The target is a transglycosylase SLT domain-containing protein from Pseudomonas.

Target sequence: MATSMISWRLCLLPVLLLAGNAWSVEDPPPAYKAIAIRHGVPPVVLYSVALQESGTRLRGQLVPWPWTLNVAGTGYRFATRADACRALGIAIATAGPARVDVGLGQTNIRSNGHRYSSPCEGLDPYKNLAVTAQILAEQKAKGGNWIDAAGRYHRPAGGAPAAKYRSYFAKHLSRVTGINFEVRNP

Starting binder: MKEILKGLSIEEKIKVVAAAFGFTEEDAKENEELMKDMVGDLDFSSDSDIFLSDIAEALKVLLKEKK

This is the structural model for those sequences.
Amino acid sequence: MATSMISWRLCLLPVLLLAGNAWSVEDPPPAYKAIAIRHGVPPVVLYSVALQESGTRLRGQLVPWPWTLNVAGTGYRFATRADACRALGIAIATAGPARVDVGLGQTNIRSNGHRYSSPCEGLDPYKNLAVTAQILAEQKAKGGNWIDAAGRYHRPAGGAPAAKYRSYFAKHLSRVTGINFEVRNP
Amino acid sequence: MKEILKGLSIEEKIKVVAAAFGFTEEDAKENEELMKDMVGDLDFSSDSDIFLSDIAEALKVLLKEKK
């Protein structure tokens, strides 16, 4: 028995019982449940998208952070909504709306900014989740399962980036539900 | 404005919002400005009115079950 592999071997033994590797189940918080249900989205799907898009670790646990921007591929997290709103305006003016994502679901300003009365409304945690759920439901209506819909949520054009997003989303979904989805990487 | 929030102190509103979005009590205390801003968004967002009573009911059940 290789000592350097003992944690892997112990994990492999529980793999024969699979339930042991799903020791952490995360019930979606009430806001995610309520908003998802109103839009015909499974709560675990909405919560898993938010974890993927805006998750930050607090005391070892991943939690979505509402004052989050992505600007030209670089993520930014703000302590206050006022700072995030100011940064959002600058980001749109300097990088362009196509390269700016906002809030819990990281909605893209060019593609989905029309769903808000102003760009900073996209920071509102309630409105952002409602818009995210609406987009997910629209993508699900195009066919496939919810993992496919999440991939299209991220990148409608598909390809390797969409496949990578589906893989990471499936990991969040597995952790949240306690159900093992196929994991490609050891 | 929002009937569930009427009569609640700012501290009580923070506890509700923190639990509703999955922040522990400890994380909420360490991130007070986040919590205050999210409570303020409750007061401004019309979409939150639609979900607030359902959120409060789910929160009561969830808090009792997560202990």

None of these binders has been made or tested, so all structures and binding effects are predictions.

Consider D37W with A58L. Does the pair raise, lower, or preserve predicted binding? It lowers it. Binder Asp37 lies against target Trp67 and hydrogen-bonds to the backbone of target Arg81. Tryptophan reaches further, to target Asp124 and Pro125, but gives up that bond, and binder Met38 loses target Pro66 and Trp67. The new leucine also loses alanine's contact with target Pro30, so either substitution could be responsible. The starting binder remains the parent sequence, which is replaced only when a variant improves on it.

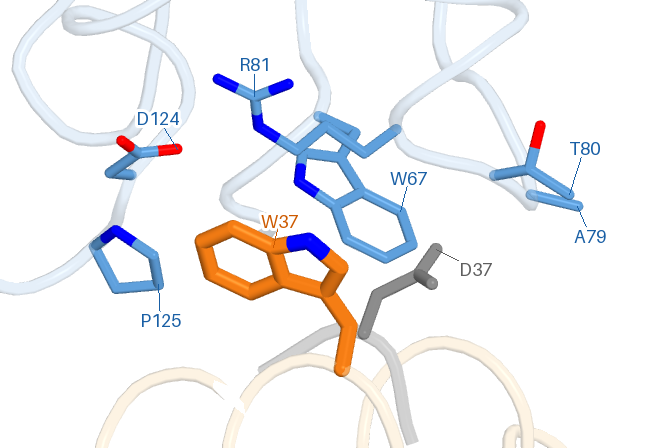
D37W beside target Trp67, Arg81, Asp124 and Pro125, with the old side chain gray, the new one orange and target residues blue. Only one of the repeated predictions is pictured each time, with dashes for its possible hydrogen bonds; the discussion ignores those that don't recur across predictions.

Would V17I with K66N be a step backward? No, the prediction is more like standing still. Binder Val17 only grazes target Tyr126, and isoleucine makes no lasting contact, nor does either residue at binder position 66. Some packing on target Pro125 and Tyr126 disappears elsewhere without evident cost.

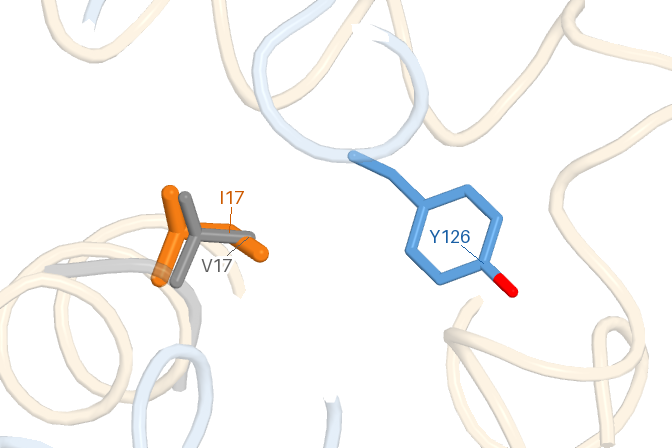
V17I near target Tyr126.

What is your verdict on A19W with F23I: a help, a hindrance, or neither? A predicted hindrance. Binder Phe23 rests on target Leu58, Val63 and Trp65, whereas isoleucine merely brushes Val63. The new tryptophan gains packing on target Pro30, but perhaps too little to offset uncovering that hydrophobic patch.

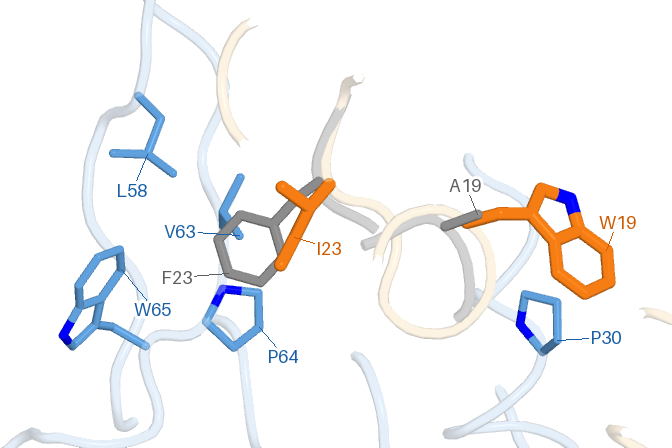
F23I and A19W with target Pro30, Leu58, Val63 and Trp65.

Consider M38P with D41L. Does modelled binding rise, fall, or hold? It falls sharply, and no reliable complex emerges. Binder Met38 normally sits against target Pro66, Trp67 and Pro125, while binder Asp41 forms a salt bridge with target Arg81. Proline lacks a backbone NH and may disrupt the helix carrying both positions, though this pair cannot separate the effects.

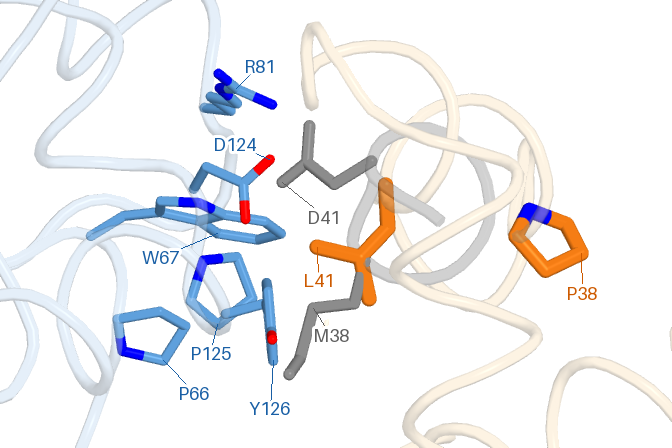
M38P and D41L among target Pro66, Trp67, Arg81 and Pro125.

Would L34I with F51N set the binder back? Yes, predicted binding worsens greatly, leaving its placement uncertain. Binder Leu34 contacts target Trp65, Pro66 and Trp67, and binder Phe51 contacts target Ala34, Ile35 and Arg38. Beta-branched isoleucine may fit the helix poorly, and small, polar asparagine may sacrifice nonpolar packing.

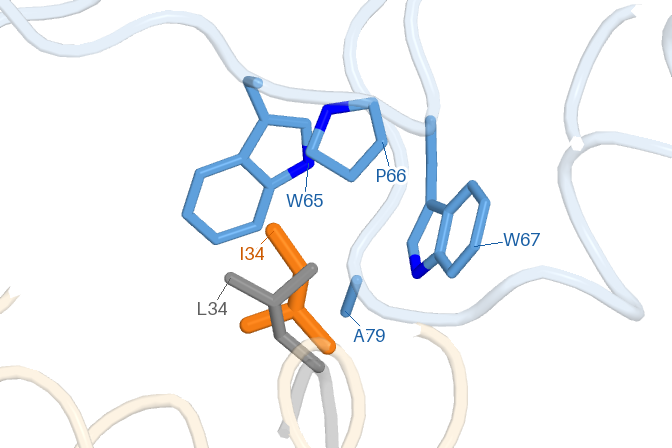
L34I, overlaid on the parent's pose, beside target Trp65, Pro66 and Trp67.

Is E26D with I50V a help, a hindrance, or neither? Neither, really, in the model. The shorter acid at binder position 26 still lies against target Arg59. Binder Ile50 touches target Arg38 and hydrogen-bonds to it through its backbone, while valine only skims it, suggesting that this contact is dispensable.

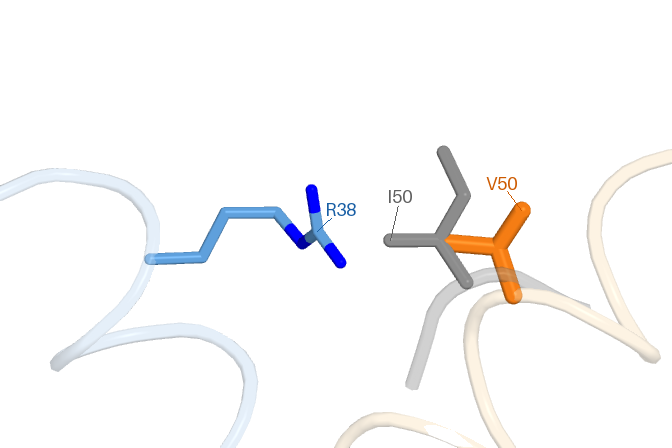
I50V beside target Arg38.

Take F23S with I55V. Is binding expected to rise, fall, or stay level? It is expected to fall steeply, with no dependable binding arrangement. Serine removes the ring covering target Leu58, Val63 and Trp65, and valine shortens a side chain touching target Ala31. Together with the F23I variant, this hints that the ring matters.

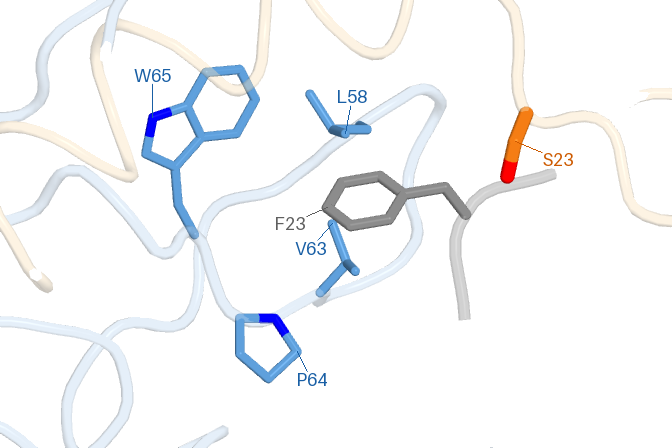
F23S, overlaid on the parent's pose, near target Leu58, Val63 and Trp65.

Would F21L with D41E be a step backward? Yes, a large predicted one, and the binder finds no convincing position. Binder Phe21 nestles among target Ala31, Leu104, Pro125, Tyr126 and Leu129, a pocket that leucine may underfill. Glutamate meanwhile lengthens an acid already close to the like charge of target Asp124.

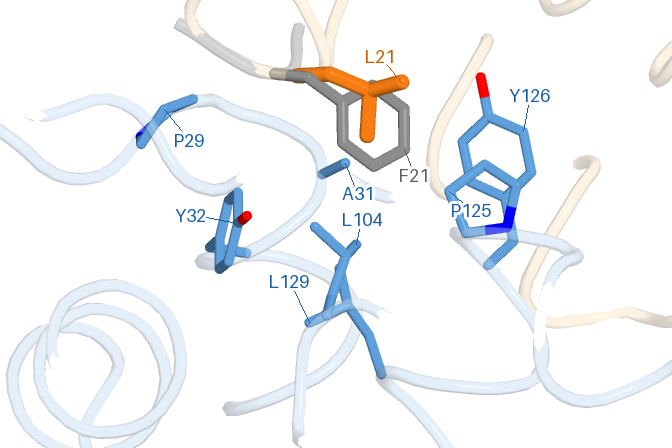
F21L among target Ala31, Leu104, Pro125, Tyr126 and Leu129.

How would you judge F21Y with L34E: help, hindrance, or neither? A severe hindrance to computed binding, with no trustworthy complex. Tyrosine would bring a hydroxyl into the same largely nonpolar pocket, and glutamate a charge beside target Trp65 and Trp67. Stripping water from either group could be costly.

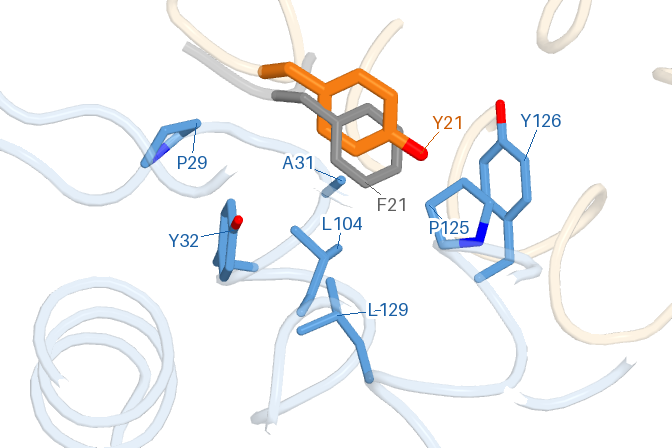
F21Y, overlaid on the parent's pose, among target Ala31, Leu104, Tyr126 and Leu129.

Consider G22M with F51M. Does it raise, lower, or preserve predicted binding? It lowers it greatly, and the docking becomes uncertain. Binder Gly22 sits in a loop just within reach of target Pro29 and Val63, where a side chain might crowd the interface or strain the backbone. F51M also removes the ring lying on target Ile35 and Arg38, so the cause is ambiguous.

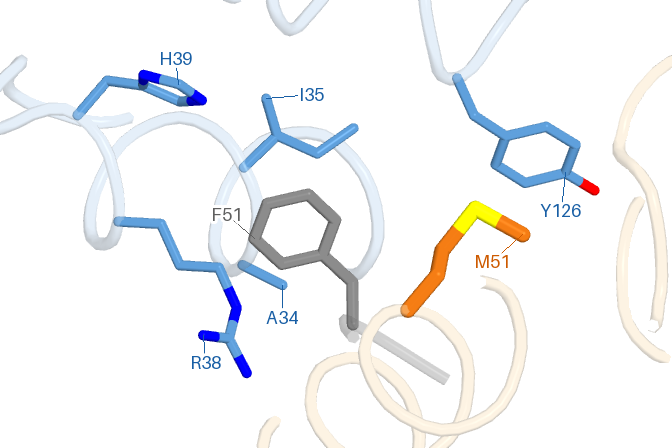
F51M, overlaid on the parent's pose, beside target Ala34, Ile35 and Arg38.

Would G22K with D27E cost the binder ground? Yes, modelled binding is far worse. Lysine meets target Pro29, but glutamate loosens aspartate's contacts with target Leu58 and Arg59. The binder shifts, its Phe21 losing target Leu104 and its Phe23 losing target Leu58 and Trp65. The glycine between these rings may be what lets both seat properly.

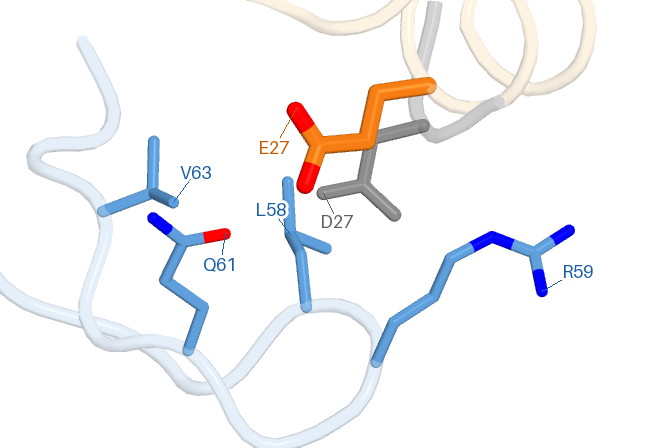
D27E beside target Leu58 and Arg59.

Your verdict on G22F with E33D: help, hindrance, or neither? A major predicted hindrance, with no settled placement. Binder Glu33 only brushes target Ala79 and Thr80, so suspicion falls on the bulky ring. Methionine, lysine and phenylalanine in place of binder Gly22 all accompany large losses, although none is tried alone.

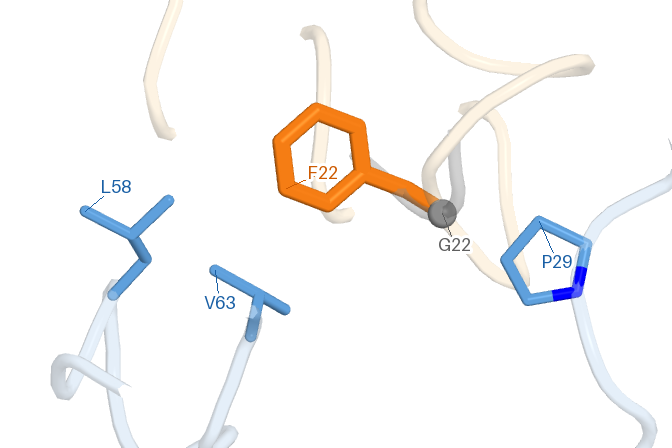
G22F near target Pro29, Leu58 and Val63.

Consider D41L with L42M. Does predicted binding rise, fall, or hold? It rises, and this variant becomes the parent sequence. Binder Leu41 gives up the salt bridge to target Arg81 but lies against target Trp67, Arg81 and Asp124. Binder Met42 loses leucine's contact with target Tyr126. Relief of repulsion from target Asp124, plus nonpolar packing, plausibly explains the gain. M38P now looks the likelier culprit in its earlier pairing with D41L.

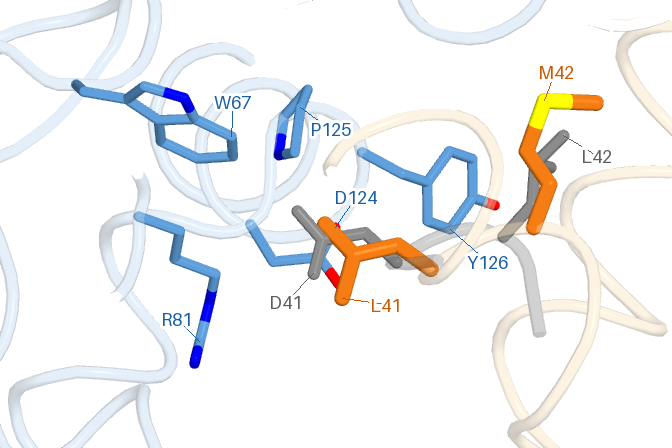
D41L and L42M with target Trp67, Arg81, Asp124 and Tyr126.

Would D37E with F51Y be a step backward from this parent sequence? Yes, predicted binding worsens. Glutamate keeps the hydrogen bond to the backbone of target Arg81. Binder Phe51 now rests on target Tyr126, whereas tyrosine meets target Ile35, Arg38 and Ala130 and hydrogen-bonds to target His39. These contacts do not readily explain the loss.

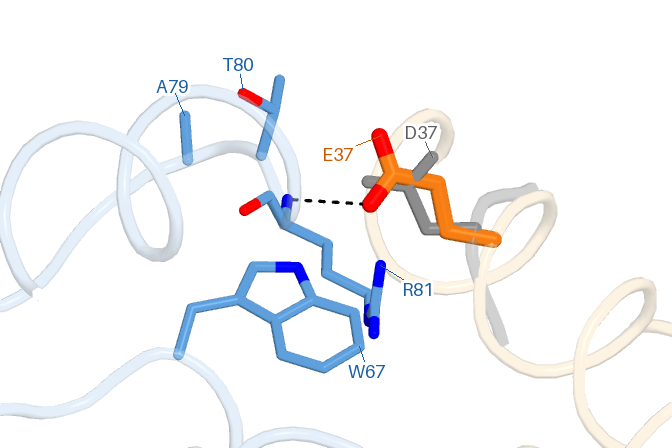
D37E beside target Trp67, Thr80 and Arg81.

Does F23M with D54H help, hinder, or do neither? It hinders computed binding. Methionine only grazes target Leu58 and Val63 and leaves target Trp65, again suggesting a need for the ring. Histidine keeps binder Asp54's hydrogen bond to target Tyr126 and adds packing there and on target Pro30 and Ala31, but forfeits a salt bridge to target Arg38.

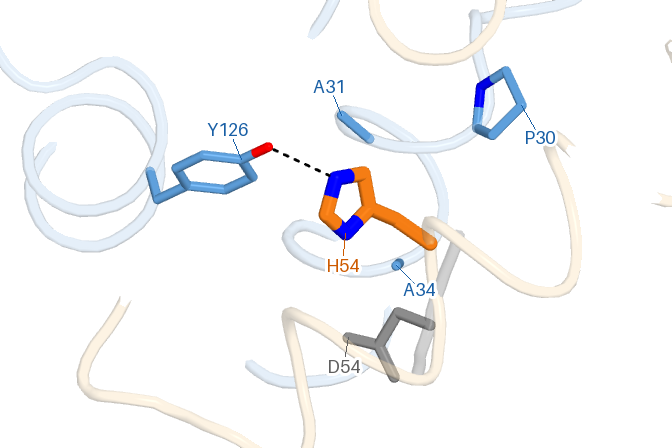
D54H near target Pro30, Ala31 and Tyr126, with the old binder overlaid on the new pose.

Consider D47M with F51M. Does it raise, lower, or preserve predicted binding? It roughly preserves it, and the parent sequence stands. Binder Asp47 has only a faint contact with target Lys127 to lose, and binder Met51 rests on target Tyr126 as phenylalanine does. This tolerance points toward G22M as the problem in the earlier F51M variant, though the parent differs.

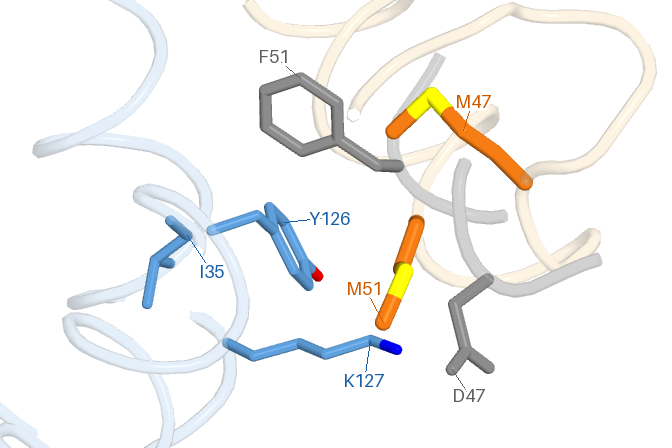
F51M and D47M with target Ile35, Tyr126 and Lys127.

Would L34A with D54I be a step backward? No, a predicted step forward, and both substitutions are kept. Binder Ile54 trades aspartate's salt bridge to target Arg38 and hydrogen bond to target Tyr126 for packing on target Ala31, Ile35 and Tyr126. The new alanine retains only target Trp65, while binder Met38 regains target Pro66 and binder Phe21 gains target Tyr32 and Tyr126. Better hydrophobic coverage may be the reason, but neither substitution can be credited alone.

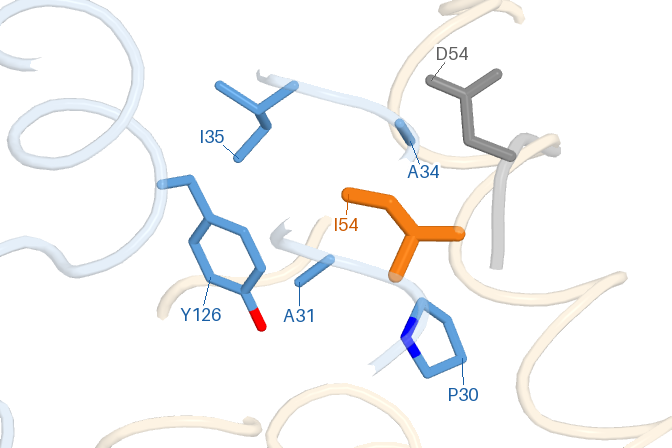
D54I near target Ala31, Ile35 and Tyr126, with the old binder overlaid on the new pose.

The best design carries L34A, D41L, L42M and D54I. Its interface is confidently modelled, and it is predicted to bind far better than the starting binder.

Final sequence: MKEILKGLSIEEKIKVVAAAFGFTEEDAKENEEAMKDMVGLMDFSSDSDIFLSIIAEALKVLLKEKK

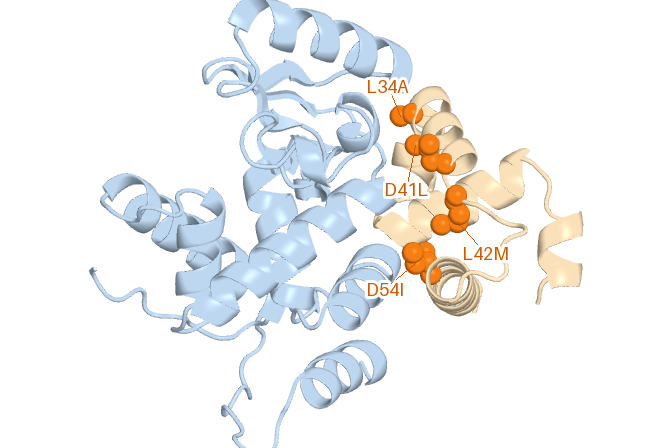
The final complex, with the target pale blue, the binder pale orange and the substituted side chains as orange spheres.

The predictions favor a hydrophobic interface built around binder Phe21, in the pocket lined by target Ala31, Tyr32, Leu104, Pro125 and Tyr126, and binder Phe23, on target Leu58, Val63 and Trp65, with glycine between them. They also favor nonpolar binder Met38 and Leu41 near target Trp67, and binder Ile54 against target Ile35 and Tyr126. Alanine suffices at binder position 34, and position 51 accepts phenylalanine or methionine where it rests on target Tyr126.

The favored design keeps polar contacts around this core: binder Asp27 and Glu30 pair with target Arg59, while binder Asp37 and the backbone of binder Ala20 hydrogen-bond to the backbones of target Arg81 and Ala31, respectively. Because substitutions come in pairs, the cautions are inferences, but the predictions argue against replacing binder Phe21, Gly22 or Phe23, putting proline at position 38, enlarging Asp37, or placing an acid at position 41 beside target Asp124.